Designing a nanobody against a sulfur carrier protein

A tyrosine on a helix is the only aromatic residue in the surface patch considered here, which also takes in neighboring strands, loops and a second helix. The target is the molybdopterin synthase sulfur carrier subunit from Candidatus Marsarchaeota.

Target sequence: MSVEVKGLGWLKNYLGEGKTIKINGRVKLIELITDLFNEKKEAISRIIKDGKISQSVIILLNGSDARLYNDAQTEITDGDQITIIPVVHGG

Starting nanobody: EVQLVESGGGLVQPGRSLTLSCAASGFTISDYNMGWYRQAPGKQRELVAAIMKRFELLADSVKGRFTISRDNAKNSIYLQMNSLRPEDTALYYCARVEDDFNPTGADVWGQGTQVTVSS

The predicted pose of the binder on its target:
């Protein structure tokens, strides 16, 4: 099964205009992020903090905020479109 | 010593296929994200495909035509390139990805193998 992932801002350095990801088996959003950033804690912490989506980003799953589903534990399904958007707060 | 050695490049006609190989030594490839990159003359090096612990990533320009795979027993990764086009002409590099998938995020590079797609 495959999903499309794209990112804005600094995430373009990882994802460009978007990437197709092949998934073998059942996968959660947090696992995708962990693999995408090569298990690097510093990069992951900008997106996932304490097992939840960081306040520094919005992650859209098919146009809807992933926090409305199961946050970082949301399961990814075939044909999903994921957009990761950095958010600037207080600065 | 950590090394990556690419092979399998060559001159082929449009529509043909090639398989690139990358043999790693000095480290275990299953412990890292690995990638294939390419650089055409006058252009920046760009990611073509990456293979991660649970995921494979393909650039949109090669989706449906290229496949990346890993053989842990041979400590190698492969790029299967089908339906080759002249715009696929480039020097293809294997890399160990340490950080992001920008070229600056890779810490080990091979010397590259040339792929030329021409009539």
């Amino acid at each position: 099964m495959s999903v499309e992932v794209k990112g804005l801002g600094w995430l373009k350095n990882y994802l460009g205009e978007g990437k197709t990801i092949k998934i073998n088996g059942r996968v959660k959003l947090i696992e995708l992020i962990t693999d995408l950033f090569n298990e690097k804690k510093e990069a992951i912490s900008r997106i996932i903090k304490d097992g939840k989506i960081s306040q520094s980003v919005i992650i859209l799953l098919n146009g809807s905020d992933a926090r409305l589903y199961n946050d970082a534990q949301t399961e990814i399904t075939d044909g999903d479109q994921i957009t990761i958007i950095p958010v600037v707060h207080g600065g | 010593e950590v090394q990556l050695v690419e092979s399998g490049g060559g001159l082929v006609q449009p529509g043909r296929s090639l398989t690139l190989s990358c043999a790693a030594s000095g480290f275990t490839i299953s412990d890292y994200n690995m990638g294939w990159y390419r650089q055409a003359p006058g252009k920046q090096r760009e990611l073509v495909a990456a293979i991660m612990k649970r995921f494979e990533l393909l650039a949109d320009s090669v989706k449906g035509r290229f496949t990346i795979s890993r053989d842990n027993a041979k400590n190698s990764i492969y790029l299967q390139m089908n339906s080759l086009r002249p715009e696929d002409t480039a020097l293809y590099y294997c890399a160990r990805v340490e950080d992001d998938f920008n070229p600056t995020g890779a810490d080990v590079w091979g010397q590259g193998t040339q792929v030329t797609v021409s009539s």

Every effect described rests on a model's assessment of a predicted interface, so structures and outcomes alike are computed, not measured. Numbering is sequential along each chain and follows no antibody scheme. Each design is compared with the parent sequence, meaning the best one so far.

What does L58D/N102Y do to the starting nanobody? The model cannot place this parent reliably, so neither L58 in CDR2 nor N102 in CDR3 has known partners. The pair is predicted to be harmful. The variant's placement is also uncertain, leaving no contacts to explain the result.

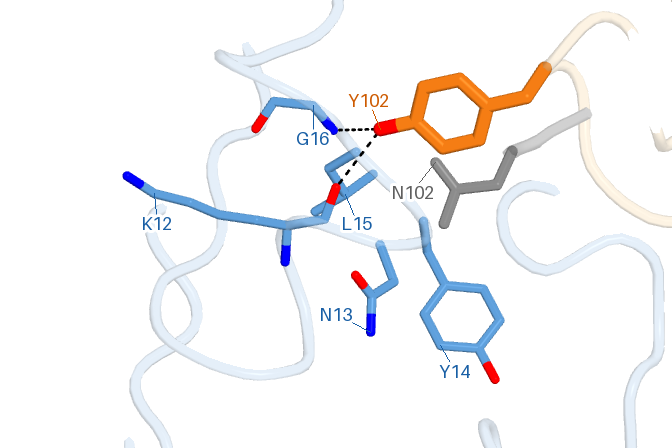
Binder N102Y near target K12 to G16, with the old side chain gray, the new one orange and target residues blue. In every panel, a dashed line is a polar contact in that particular model; only those that persist from model to model count as bonds in the text.

How does CDR3 respond to two glycines, D99G/N102G? Again the old residues have no dependable contacts. The change is predicted to be harmful, and no clear binding mode emerges. Glycines may make the loop harder to order, though no contacts support that guess.

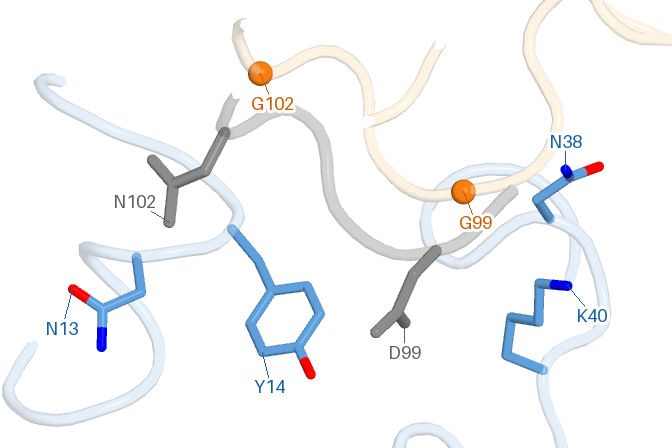
Binder D99G/N102G with target N13, Y14, N38 and K40.

What about M52Y/R54H/L58D, all in CDR2? These replacements, at positions still without known partners, add two rings and make the binder more negative. Together they are predicted to be harmful. Placement remains unresolved, so the cause is unknown.

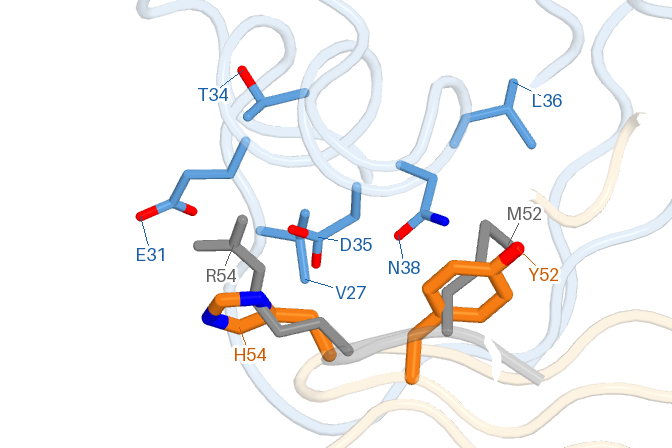
Binder R54H and M52Y with target V27, E31, D35, L36 and N38.

What happens with F55M/D100G/N102L? None of the three old residues has an established contact. The combination is predicted to be helpful and becomes the parent sequence, now with a defined pose. Binder M55 lies against target I21, I23, L32 and D35, binder L102 rests on target N13, and binder G100 grazes target Y14. Flexible methionine plausibly suits the largely hydrophobic seam between strand and helix, but the three replacements share the credit.

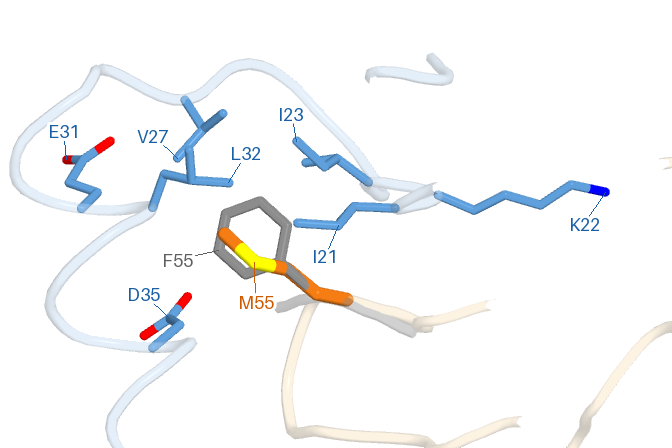
Binder F55M with target I21, I23, L32, D35 and their neighbors.

How does this parent take R54E/M55Q/L102W? Binder R54 makes a salt bridge with target D35 and a backbone hydrogen bond with target N24, while M55 occupies the seam and L102 meets target N13. The design is predicted to be very harmful and loses its defined pose. Glutamate would probably repel target D35, and glutamine would put a polar amide among hydrophobic side chains.

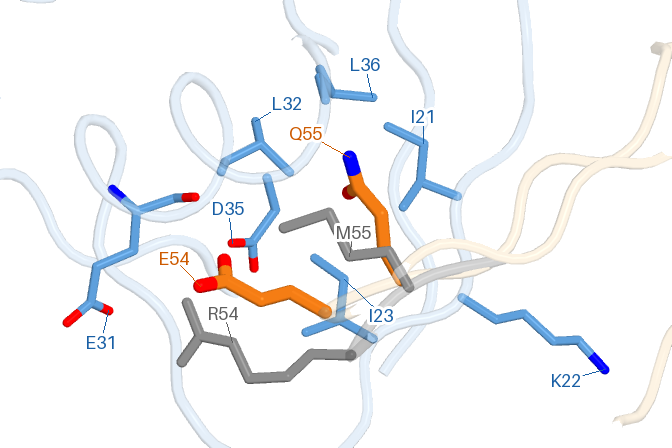
Binder M55Q and R54E, laid onto the parent's pose, with target I21, I23, E31, L32, D35 and L36.

Where does L57T/E98D/F101N lead? Binder L57 touches target I21 and L36, binder E98 pairs with target K40, and binder F101 shares a backbone hydrogen bond with target Y14. This set is predicted to be strongly harmful, with no reliable placement. All three side chains shrink, so lost hydrophobic cover and a shorter reach to the lysine are both possible causes.

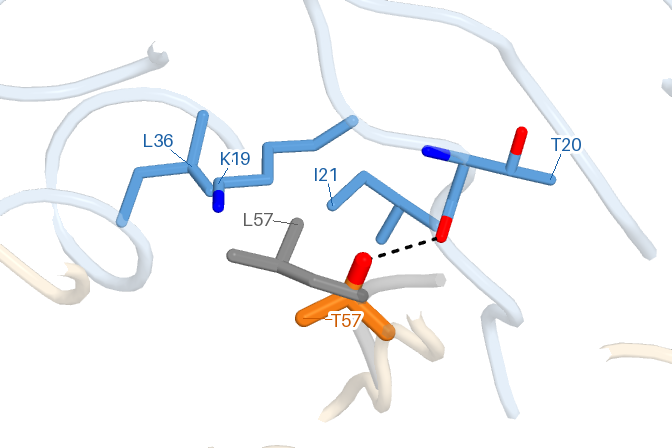
Binder L57T with target K19, T20, I21 and L36.

What is the effect of L58S/A59T/E98Q? The backbone of binder L58 bonds to that of target T20, A59 brushes target K19, and E98 forms the salt bridge to target K40. The effect is predicted to be very harmful, and the model no longer settles on a complex. Glutamine removes a charge, while serine may support the backbone pairing less well than leucine.

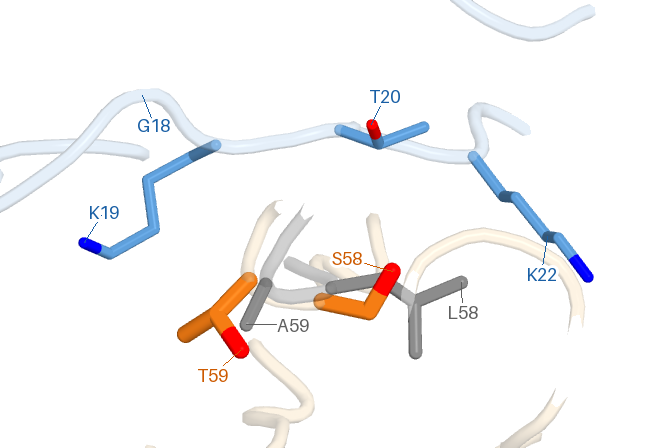
Binder L58S/A59T with target G18, K19, T20 and K22.

How does R54G/L102H fare? In the parent, the arginine engages target D35 and N24, and the leucine leans on target N13. The pair is predicted to be severely harmful, leaving the pose uncertain. Glycine can still make backbone bonds but cannot form a salt bridge, which may be the cost, although histidine could contribute too.

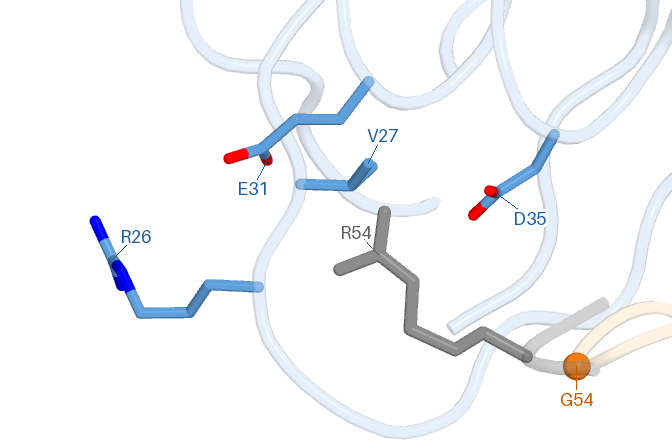
Binder R54G with target R26, V27, E31 and D35.

What comes of N33G/V97Y? Binder N33, in CDR1, sits against target N38, which binder V97 only just reaches. These replacements are predicted to be harmful, and the variant has no dependable pose. Removing one side chain and enlarging the other may spoil the fit around this target loop.

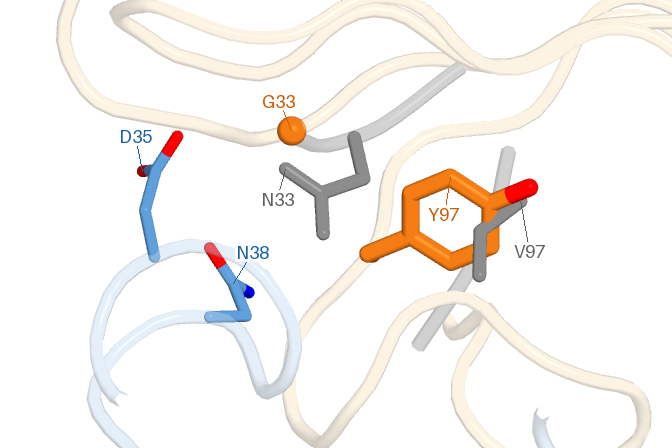
Binder N33G/V97Y with target D35 and N38.

What if E98T/D99G removes two acids from CDR3? Both contact target K40, E98 through a salt bridge and D99 through packing. The change is predicted to be helpful and is carried forward. Binder T98 makes backbone hydrogen bonds with target E39 and K40 and packs against E39, while G99 lightly meets target Y14, L36, F37 and K40. Binder D31, Y32 and N33 gain contacts with target N38, E39 and D35 respectively, though binder L58 and K63 let go of target T20. Closer backbone pairing seems to outweigh the lost salt bridge. D99G also appeared in an unfavorable design earlier, so its company matters.

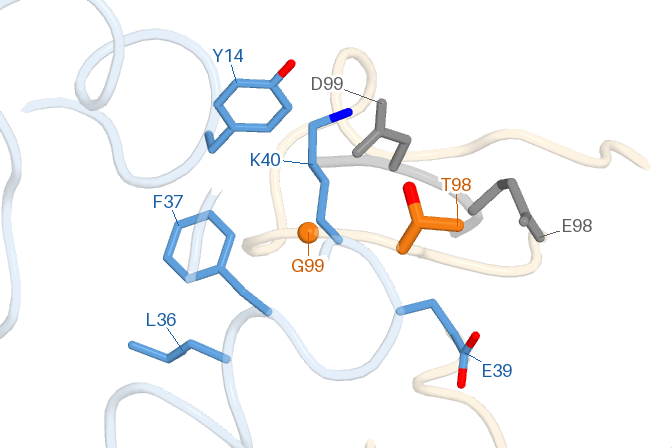
Binder E98T/D99G with target Y14, L36, F37, E39 and K40.

What does Y32L/G105I bring to the new parent? Binder Y32 rests on target E39, and binder G105 skims target Y14. The design is predicted to be very harmful and cannot be placed with confidence. Leucine lacks the flat ring, and branched isoleucine may crowd or stiffen CDR3.

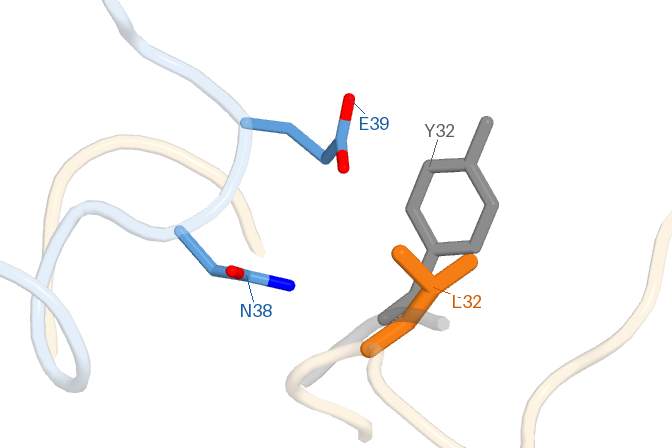
Binder Y32L, laid onto the parent's pose, with target N38 and E39.

And R54H/F101N? Binder R54 now lies along target V27 and E31 besides bonding to N24 and D35. Binder F101 bonds to the backbone of target Y14 and touches L15, K19, I21 and L36. Replacing both is predicted to be strongly harmful, and the pose becomes unclear. Short, mostly neutral histidine is probably a poor partner for aspartate, and asparagine cannot cover hydrophobic surface as a phenyl ring does.

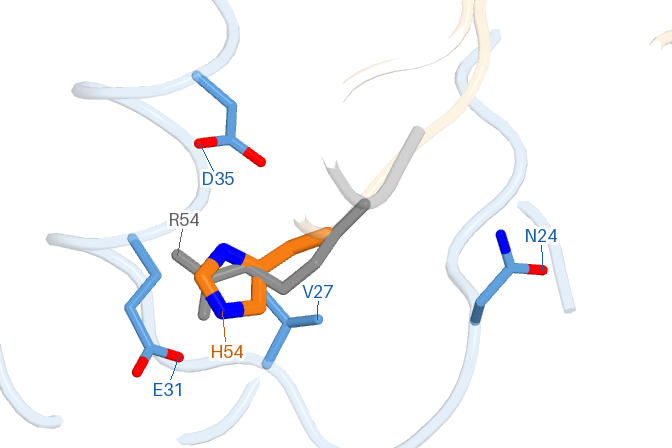
Binder R54H with target N24, V27, E31 and D35.

What follows from M52L/L58F? Binder M52 packs against target L36, while L58 has no consistent partner in this parent. The pair is predicted to be very helpful and gives the next parent sequence. Binder F58 restores the backbone bond with target T20, and L52 only brushes target D35, L36 and N38. Elsewhere, binder K63 gains a salt bridge with target E4, and binder L57 meets target L36. Binder N33 switches its hydrogen bond from target D35 to N38, as binder D31 and Y32 lose their contacts. The benefit may be indirect, through better seating of CDR2 along the target strand, and either replacement could be responsible.

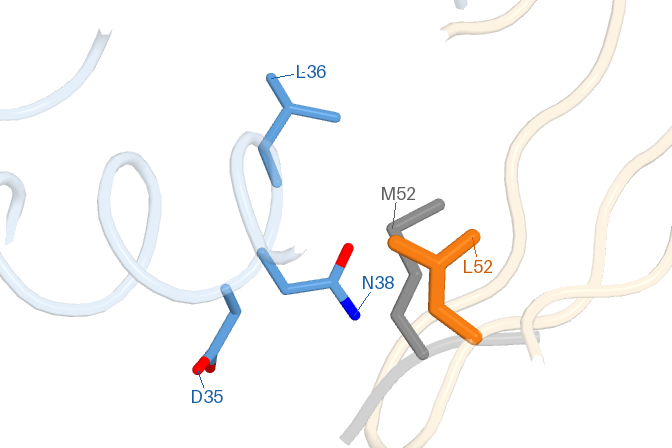
Binder M52L with target D35, L36 and N38.

How does E56Y/F101I compare? Both old residues make backbone hydrogen bonds, binder E56 with target K22 and binder F101 with target Y14, against which it also packs. The design is predicted to be very harmful, with no trustworthy pose. Branched isoleucine may fit the target tyrosine less well than a ring does, but E56Y could be equally to blame.

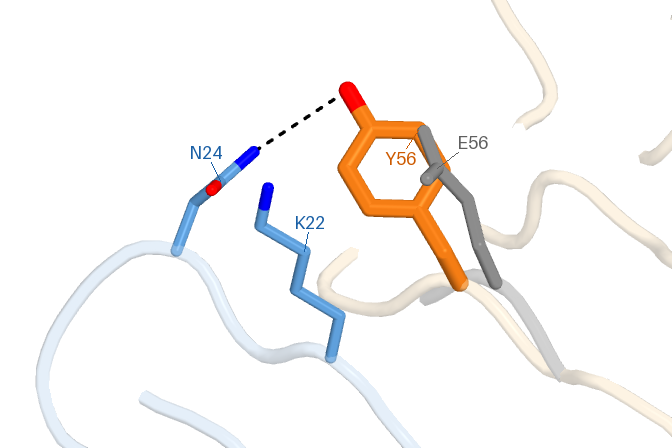
Binder E56Y with target K22 and N24.

What happens when L57F/G99A adds some bulk? Binder L57 sits on target L36, and G99 lightly touches target Y14 and E39. This is predicted to be strongly harmful. The pose shifts, with binder F57 on target I21 and A99 on target Y14, F37 and K40. CDR1 reverts to its previous contacts, while binder L47 leaves target K19 and binder M55 leaves target L36. The larger side chains seem to win contacts by pushing the binder out of a better position.

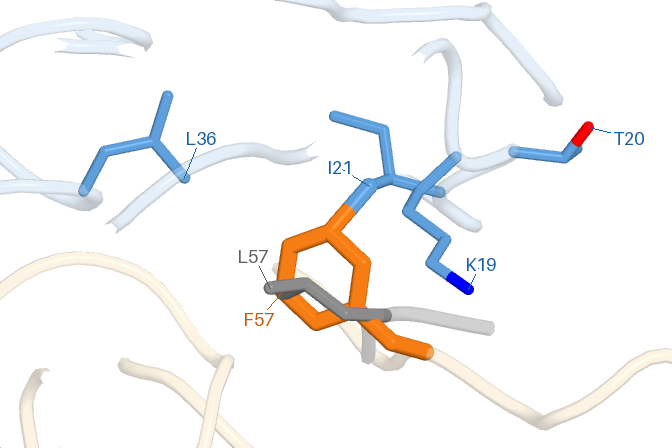
Binder L57F with target K19, T20, I21 and L36.

What about N33Y/G100L? Binder N33 hydrogen bonds to target N38, and G100 passes close to target Y14. The replacements are predicted to be severely harmful, and no clear complex forms in the model. Both positions may have too little room for a large side chain.

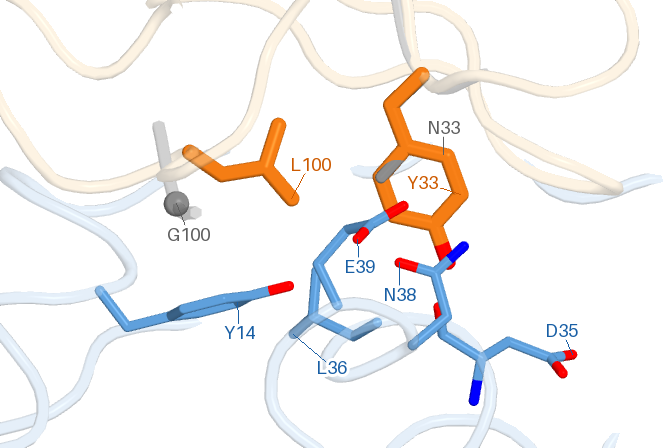
Binder N33Y/G100L, laid onto the parent's pose, with target Y14, D35, L36, N38 and E39.

How does the interface respond to N33E/E56Y? The asparagine bonds to target N38, and the backbone of binder E56 pairs with target K22. The combination is predicted to be very harmful. Binder Y56 keeps that pairing and adds packing on K22, and binder L57 and T98 gain contacts with target I21 and K40. However, E33 loses the hydrogen bond and hardly reaches target N38. That loss, or a new negative charge near target D35, may outweigh the gains.

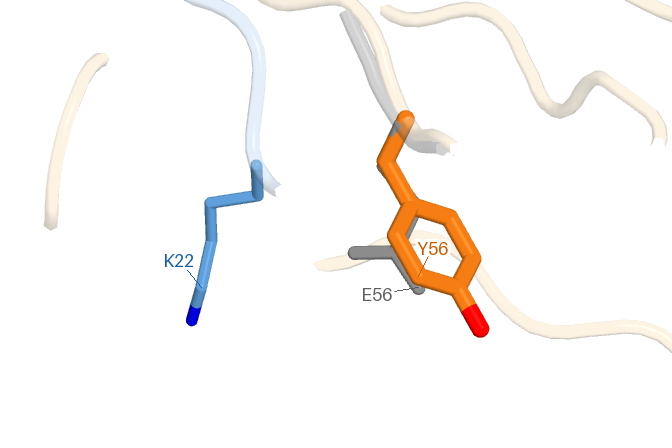
Binder E56Y with target K22.

What does M55I/G100W do? Binder M55 nestles among target I21, I23, D35 and L36, while G100 grazes target Y14. The pair is predicted to be strongly harmful and leaves placement unresolved. Isoleucine is hydrophobic but lacks methionine's reach and flexibility, and tryptophan could disrupt CDR3 by itself.

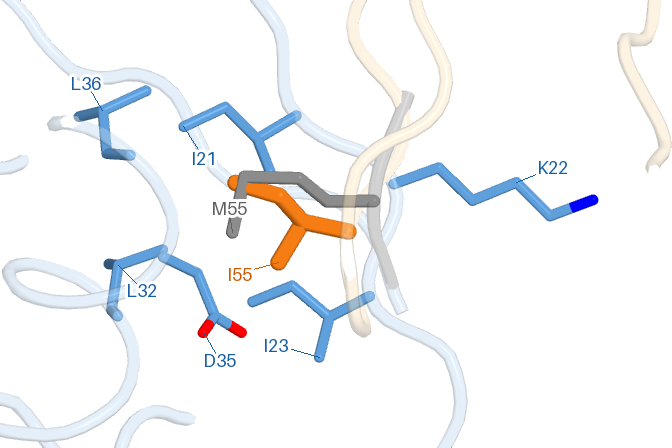
Binder M55I with target I21, K22, I23, L32, D35 and L36.

What do two tyrosines, E56Y/G99Y, contribute? Binder E56 pairs with the backbone of target K22, and G99 skims target Y14 and E39. They are predicted to be harmful. In a shifted pose, binder Y56 keeps its backbone bond and covers target K22 and N24, and Y99 meets target Y14, F37 and A43. Binder Y32 reaches target N38, but N33 trades that partner for the backbone of target D35 and L36, and binder L47 and L57 lose their packing. As with alanine, a side chain at position 99 may displace the binder.

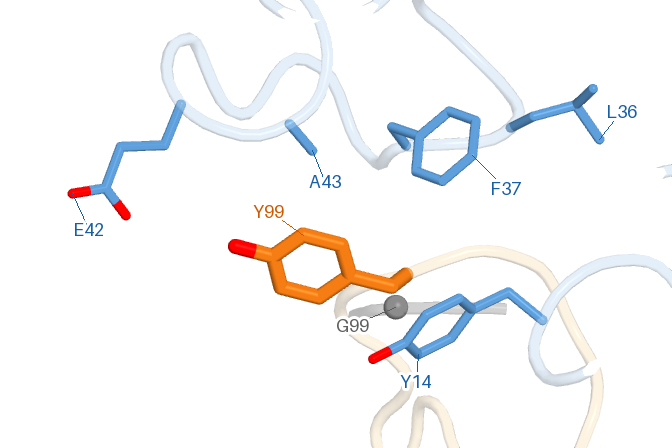
Binder G99Y, with the old binder laid onto the new pose, beside target Y14, L36, F37, E42 and A43.

The best design overall carries M52L/F55M/L58F/E98T/D99G/D100G/N102L. Together these replacements are predicted to be very helpful relative to the start, and the interface is modelled with confidence.

Final sequence: EVQLVESGGGLVQPGRSLTLSCAASGFTISDYNMGWYRQAPGKQRELVAAILKRMELFADSVKGRFTISRDNAKNSIYLQMNSLRPEDTALYYCARVTGGFLPTGADVWGQGTQVTVSS

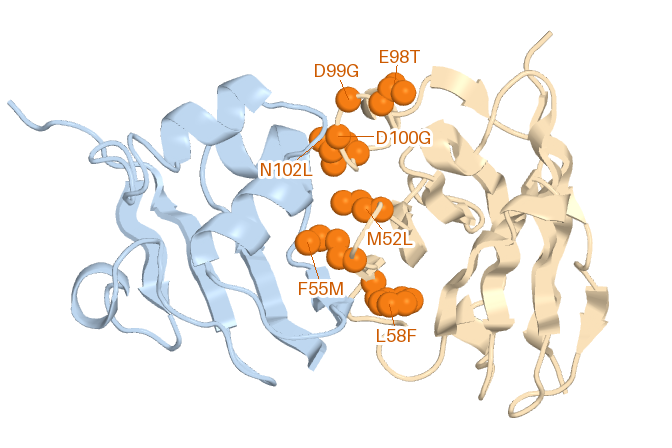
The whole final complex, with the target pale blue, the binder pale orange and side chains that differ from the start as orange spheres.

What, then, does this target want from a binder? The predictions favor a CDR2 that runs along the target strand, with binder E56 and F58 pairing backbones with target K22 and T20. They favor flexible, hydrophobic methionine at binder position 55 against target I21, I23 and L36, with leucines at 52 and 57. Positive charges flank this core, binder R54 meeting target D35 and framework K63 meeting target E4, while framework L47 rests on target K19. A small amide at binder 33 suits target N38. In CDR3, the favored arrangement is threonine at 98, glycines at 99 and 100, a phenyl ring at 101 against target Y14, and leucine at 102 against target N13 and G16.

The predictions disfavor designs that remove the positive charge at binder 54, put polar residues at 55, 57, 58 or 101, or add bulk at 33, 56, 57, 99 or 100. Because replacements always came in groups, each of these preferences is an inference. Extra contacts are best treated with caution when they move the binder away from this modelled fit.